# A nanobody against a Bacillaceae DUF771 protein

The site on this DUF771 domain-containing protein from Bacillaceae posed a mixed chemical problem. It was built mostly from loops, with aromatic and aliphatic side chains lying among glycines and charges of both signs. A nanobody had to cover the greasy parts while accommodating polar groups that would otherwise be content in water.

Target sequence: MSKVWWSMQDLKERTGYSEDWLKENILLHPRYRQMLDLENGGFVYYPERKGERWCFIASQMEEFLQKHFRDIFTKKGDTHANQKPLVR

Starting nanobody: QVQLQESGGGLVQPGGSLRLSCAASGFTFSDFYMYWVRQAPEKGLEWVSTINKDGSRTVYKDSVKGRFTVSRDNAKNTLYLQMNSLKPEDAAQYYCATIDLKSDPVKEYRGQGTQVTVSS

In silico complex, binder last:
Amino acid sequence: MSKVWWSMQDLKERTGYSEDWLKENILLHPRYRQMLDLENGGFVYYPERKGERWCFIASQMEEFLQKHFRDIFTKKGDTHANQKPLVR
Amino acid sequence: QVQLQESGGGLVQPGGSLRLSCAASGFTFSDFYMYWVRQAPEKGLEWVSTINKDGSRTVYKDSVKGRFTVSRDNAKNTLYLQMNSLKPEDAAQYYCATIDLKSDPVKEYRGQGTQVTVSS
């Protein structure tokens, strides 16, 4: 993946969370889904057909994570908020 | 053989306009999201704009919103970038790009680029 785009693997490495966690808490979460979806003017490609992969506009995804860091990683009992990614 | 060929770059004064084109071949153009990226000297690649498969949705980097318009003509296999109100910070090599979302790993294709120079 080029530094302009992130794959799902890039997102996992950047955040330190699993794909399932990222889907449940961010990508498919009702709070964020509509704003993130490229088809709604966001910056995340949601796979539409079998075999398609996730794709993220890197600069926009990074800004989103920084802006929403507290709501995603620190509230509702999530104790991982201040941990750096544990996977390379 | 995926091929992407940019054209339309040149020298323009601040406030001027340019229209970039990208001719695509070797793949089914209408099945792919298309992107414009740029690179200024001593800087990394910077995302500029994305357009979805049928052109109904466009997304822009904040600093170019309202000045740049991405479009596509799927019958001509061509991607466009209309650049208005150009500023010195827009000077860069501009690349047209796409990503094959079905490849594993995901594979990016990018053209050779076209140079945009803004002189004051």

All structures were computed, and each effect came from comparing predicted interfaces, with nothing measured. Numbering ran sequentially along each chain and followed no antibody scheme. Every swap was made in the binder, and each variant was compared with its parent, the best design up to that point.

## The flank of target W5

The swap E108Y changed a CDR3 glutamate that lay against target W5. It was predicted to boost binding greatly, and the variant became the parent. The tyrosine met the same tryptophan, while binder V37 lost touch with target V4. An aromatic ring probably made a better neighbour for the indole than a carboxylate, which is costly to shield from water.

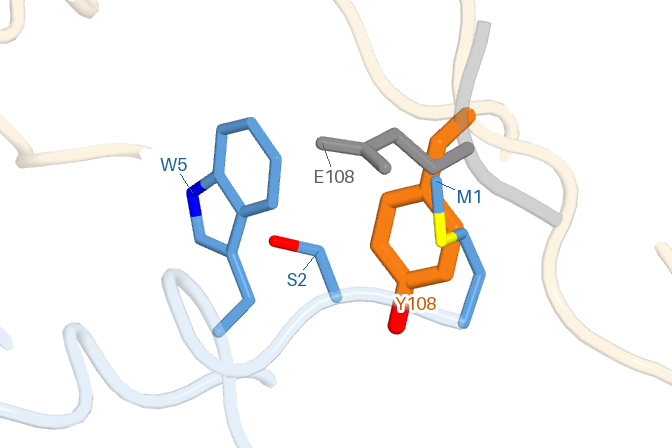
E108Y is shown near target M1, S2 and W5, with the old side chain gray, the new one orange and target residues blue. These views use one predicted model apiece and draw its polar contacts as dashes; the discussion ignores those that don't recur across predictions.

T50G and Y108R together replaced a CDR2 threonine resting on target L38 and the tyrosine on target W5. Predicted binding was sharply diminished, and the nanobody could not be placed reliably. Glycine may have left a gap, and arginine may have suited the indole poorly, but their effects could not be separated.

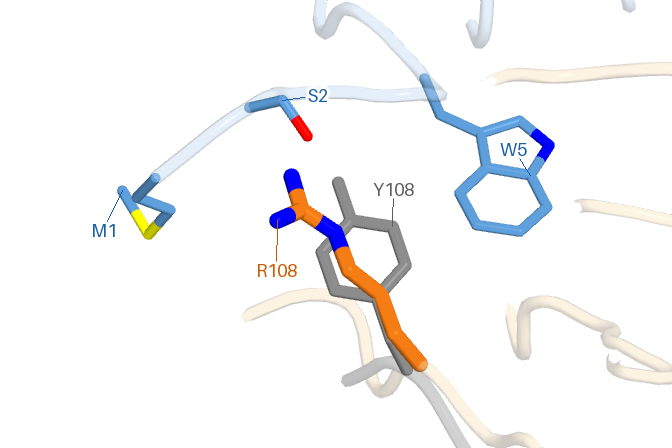
Y108R is shown with target M1, S2 and W5.

## The charged loop from target E48 to R53

In CDR2, K53E reversed the charge of a lysine that formed a salt bridge with target E48 and sat near target R49. This was predicted to diminish binding greatly. The glutamate lay close to target E39, whose hydrogen bond with binder N52 disappeared, although binder R57 gained contact with target N40. Despite the nearby arginine, the target's acidic groups apparently set the charge preference here.

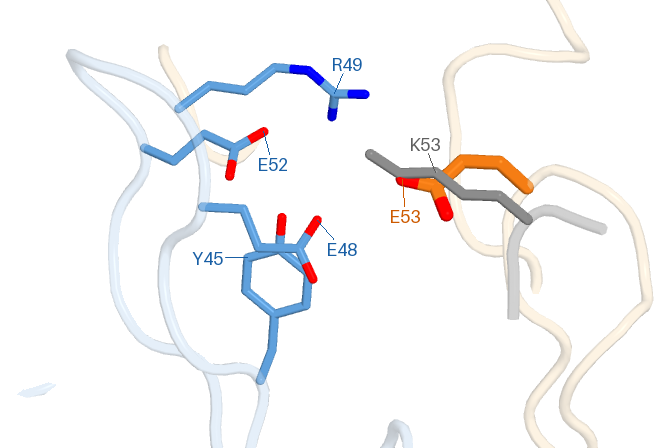
K53E is shown among target Y45, E48, R49 and E52.

L101D altered a CDR3 leucine that nestled against target Y45 and C55 and made a backbone-to-backbone hydrogen bond with target R53. The prediction was for greatly diminished binding. No dependable bound arrangement emerged, so there were no new contacts to read, but pressing a charge onto a largely nonpolar patch was a likely cause.

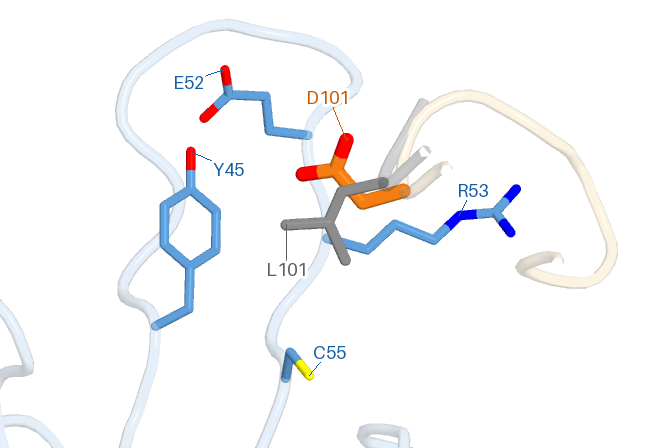
L101D is shown with target Y45, E52, R53 and C55.

Further along CDR3, D104E lengthened an aspartate that leaned on target R53 and formed a salt bridge with it. Predicted binding was essentially unchanged, and the parent stayed. Glutamate kept the bridge without the packing, and the backbone hydrogen bonds linking binder K102 and S103 to that arginine were lost. The charge pairing may have mattered more than its exact geometry.

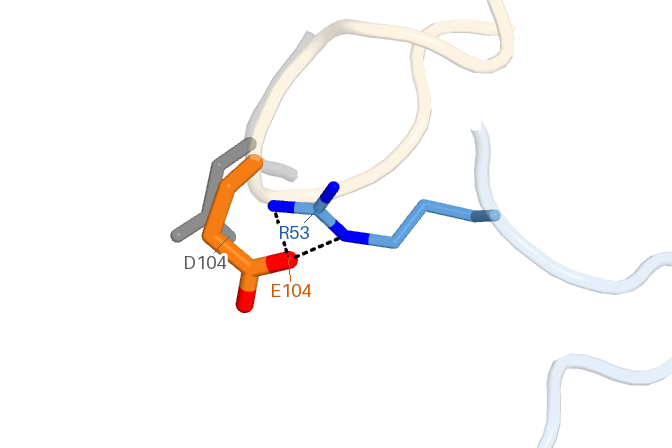
D104E is shown beside target R53.

## CDR3 across target W5 and R53

I99V and V106I were made together, shortening an isoleucine on target W5 and enlarging a valine on target R53. The pair was predicted to boost binding, and both swaps were carried forward. Binder V99 now touched target C55 as well as W5, and binder I106 reached target S7 as well as R53. Binder V37 regained target V4, while binder K102 and S103 lost their backbone hydrogen bonds to target R53. Redistributing aliphatic bulk plausibly improved the fit, though neither swap could be credited alone.

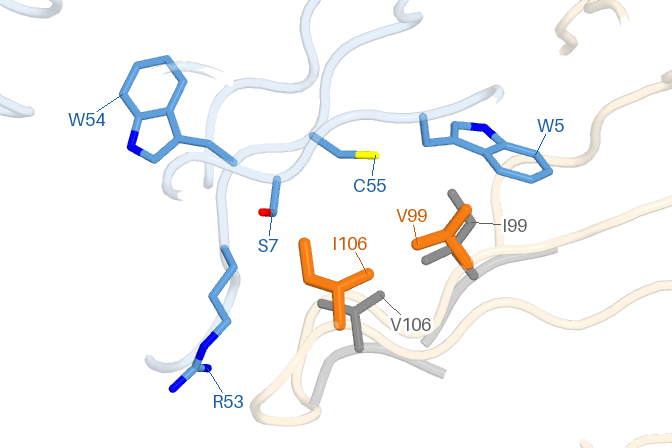
I99V and V106I are shown with target W5, S7, R53, W54 and C55.

At the base of CDR3, A97M put a long, flexible side chain in place of an alanine touching target W5. It was predicted to diminish binding. Methionine still met the tryptophan, and the contacts offered no explanation for the loss.

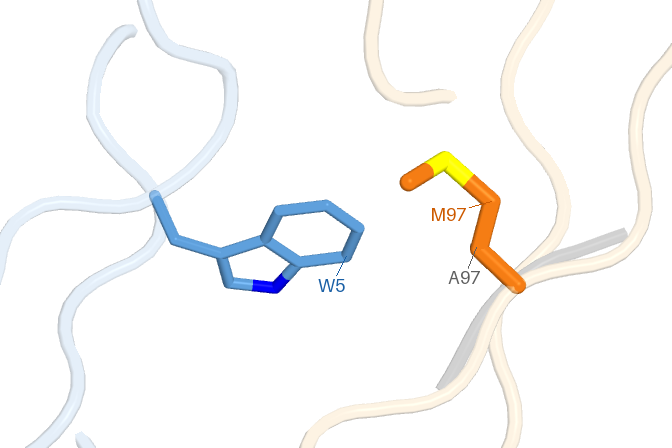
A97M is shown beside target W5.

A97Y replaced the same alanine on target W5 with an aromatic residue. Expected binding stayed about level, so alanine was retained. Tyrosine also lay against the indole, and its tolerance argued against size alone as the trouble with methionine.

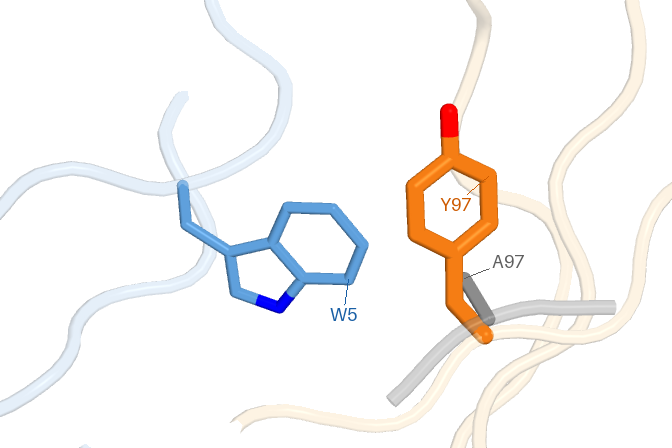
A97Y is shown beside target W5.

## Around target Y45 and its neighbouring loops

In CDR1, Y33I replaced a tyrosine that covered target L38 and Y45 and hydrogen-bonded to target E39. The swap was predicted to boost binding and joined the parent. Isoleucine kept both packing partners and gave up the hydrogen bond. Binder Y35 gained target I57, binder N52 gained target L38, and binder K53 formed a hydrogen bond to target Y45. Meanwhile binder L101 and I106 drew away from target C55 and S7, respectively. The smaller hydrophobic residue may have let its neighbours settle more favorably.

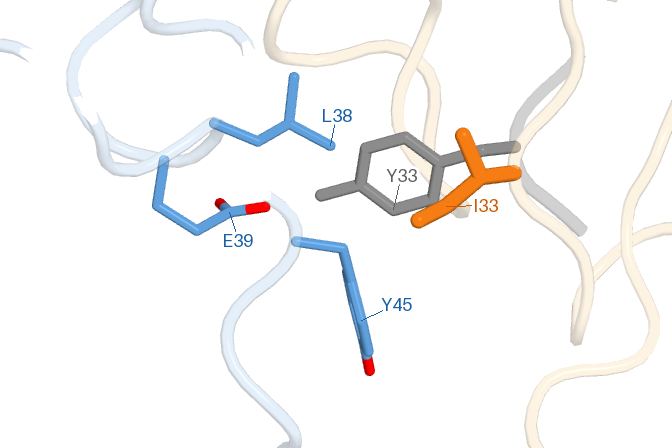
Y33I is shown with target L38, E39 and Y45.

L101M exchanged the leucine that now rested on target Y45 and E52, its backbone still bonded to that of target R53. Predicted binding hardly moved, and leucine stayed. Methionine preserved those interactions and reached target C55, while binder K53 gained a salt bridge with target E48. A flexible nonpolar chain of similar size seemed an adequate substitute, with no evident benefit from the added contacts.

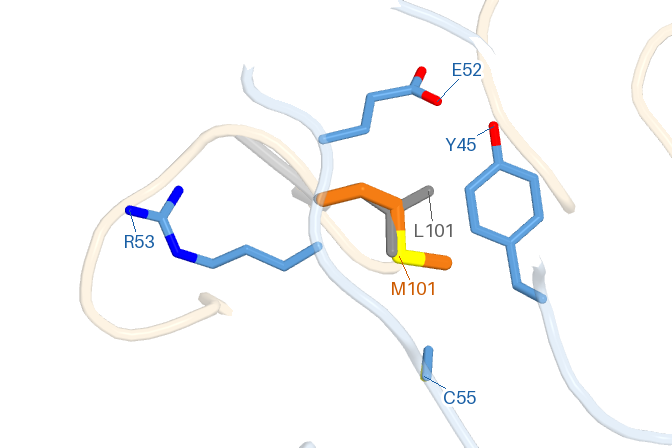
L101M is shown with target Y45, E52, R53 and C55.

D104E was then made in this newer parent, where the aspartate still lay against target R53 and paired with its charge. It was predicted to leave binding much as it was and was not adopted. Glutamate retained both packing and salt bridge this time, and binder I106 regained target S7. Either acid appeared able to serve the arginine.

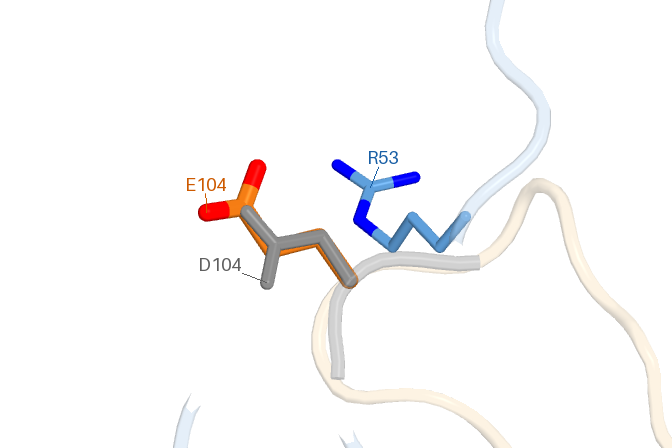
D104E is shown with target R53.

In CDR2, V59Y enlarged a valine lying over target G41 and G42. Binding was predicted to diminish steeply. The tyrosine touched only G41 of that pair. Because glycines present bare backbone, a compact side chain could probably sit close where a large ring could not.

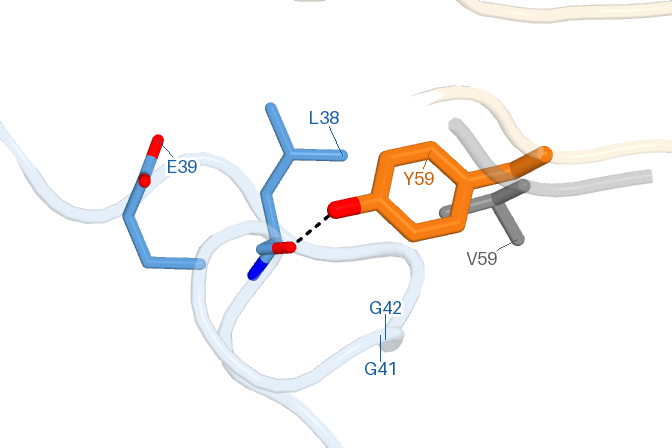
V59Y is shown with target L38, E39, G41 and G42.

L101W brought an indole to the position where leucine met target Y45 and E52 and bonded to the backbone of target R53. This greatly diminished predicted binding and left the nanobody's placement uncertain. Taken with aspartate and methionine, the result suggested a space suited to a nonpolar side chain of moderate size.

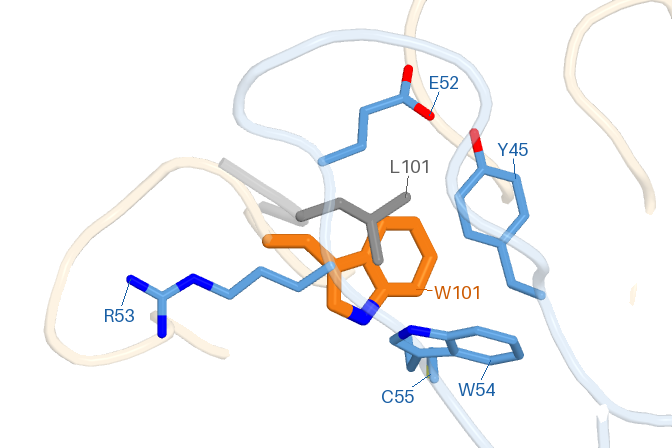
L101W is shown with target Y45, E52, R53, W54 and C55.

Y35P and L101M were combined, changing a CDR1 tyrosine on target W5 and I57 along with the leucine on target Y45 and E52. Together they were predicted to diminish binding greatly. Proline touched target W5 but not I57, and binder V37 and A97 both lost the tryptophan. Methionine lay on target Y45 and C55 with the backbone bond intact, and binder I106 gained target S7. Since L101M alone had been neutral, proline was the likelier cause, perhaps by removing the ring and distorting the strand beneath it.

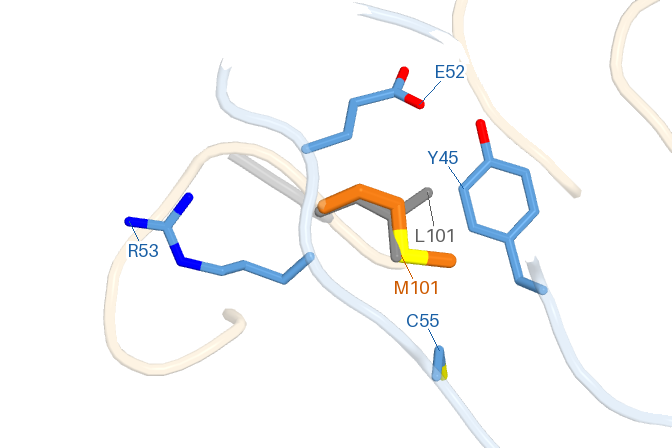
L101M is shown among target Y45, E52, R53 and C55.

## The polar rim and the patch at target I57

D31N neutralized a CDR1 aspartate that formed a salt bridge with target R49. No appreciable change in binding was predicted, and the parent was kept. Asparagine only grazed the arginine, while binder K53 paired with target E48. The original bridge may have been worth little, or the new one may have compensated.

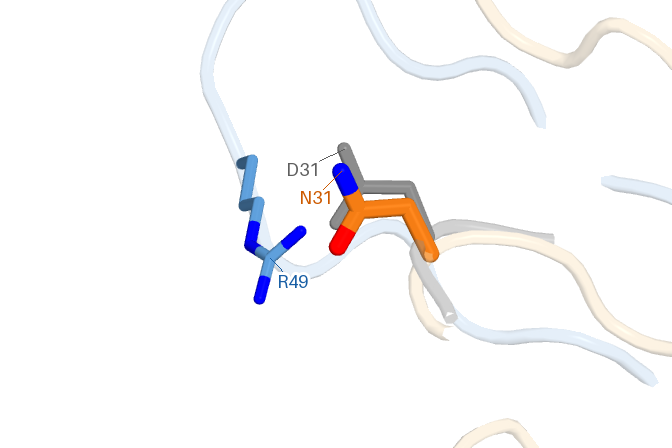
D31N is shown beside target R49.

D31L and R57Q replaced that same partner of target R49 and a CDR2 arginine that lay along target E39, hydrogen-bonded to its backbone. Predicted binding held steady, and neither swap was kept. Leucine made only glancing contact with target R49. Glutamine preserved the interactions with target E39 and added a hydrogen bond to the backbone of target G41. Binder N52 also settled against target E39, and binder K53 bridged to target E48. Donating a hydrogen bond seemed more relevant than charge at binder position 57.

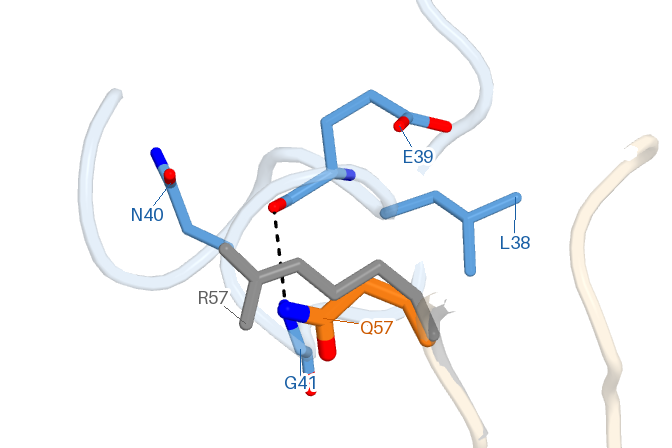
R57Q is shown with target L38, E39, N40 and G41.

S103E placed an acid at a CDR3 serine that scarcely reached target R53. The swap was predicted to be neutral for binding, so serine remained. Glutamate likewise only brushed the arginine, though binder I106 gained target S7. An opposite charge in the vicinity apparently added little without a direct pairing.

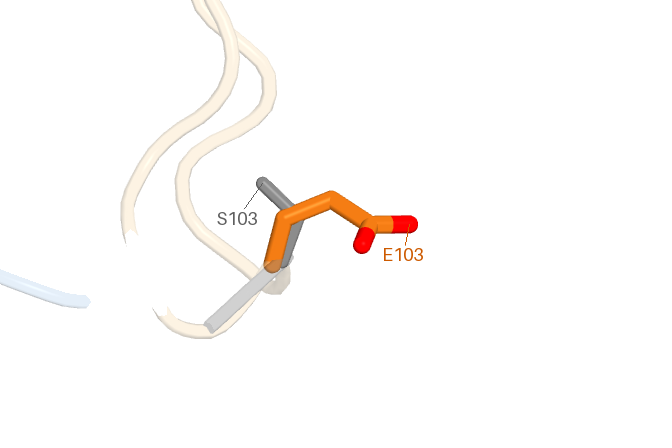
S103E is shown with no target residue near enough to be drawn.

D31L was also paired with Y35F, changing the aspartate bridged to target R49 and the tyrosine on target W5 and I57. Computed binding was about the same, and the parent stood. Leucine skimmed the arginine, and phenylalanine kept both of the ring's partners. Binder K53 gained the bridge to target E48, while binder I33 lost target L38 and binder V99 lost target W5 and C55. The tyrosine hydroxyl looked dispensable, at least in this combination.

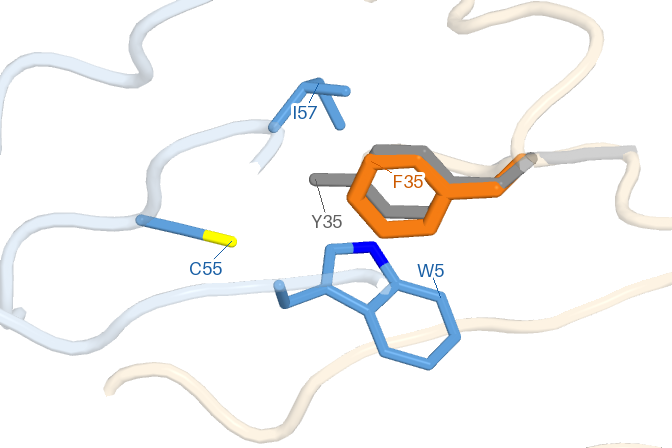
Y35F is shown with target W5, C55 and I57.

## The whole interface

The best design carried Y33I, I99V, V106I and E108Y. Together these swaps were predicted to boost binding greatly over the start, and the interface was modelled with confidence.

Final nanobody: QVQLQESGGGLVQPGGSLRLSCAASGFTFSDFIMYWVRQAPEKGLEWVSTINKDGSRTVYKDSVKGRFTVSRDNAKNTLYLQMNSLKPEDAAQYYCATVDLKSDPIKYYRGQGTQVTVSS

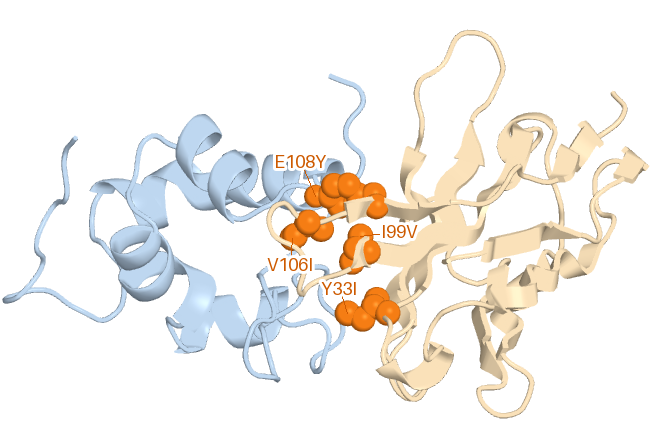
The final complex is shown with the target pale blue, the binder pale orange and the side chains that differ from the start as orange spheres.

The predictions favored a nonpolar enclosure for target W5, with aromatic rings at binder positions 35 and 108 and compact side chains at 37, 97 and 99. The binder's framework residues L45 and W47 extended that surface over target V4, I57 and Q60. Around target L38 and Y45, medium-sized hydrophobic residues were preferred: isoleucine at binder 33, and leucine or methionine at binder 101, whose backbone paired with that of target R53. That arginine's side chain was well served by either acid at binder 104 and an aliphatic residue at 106. Lysine at binder 53 suited the target's nearby acids, and valine at binder 59 suited its glycine pair.

The predictions disfavored an acid at binder 53, 101 or 108, a large ring at 59 or 101, methionine at 97, the combination of T50G and Y108R, and probably proline at 35. Binder positions 31, 57 and 103 tolerated the swaps tried but offered no predicted gain.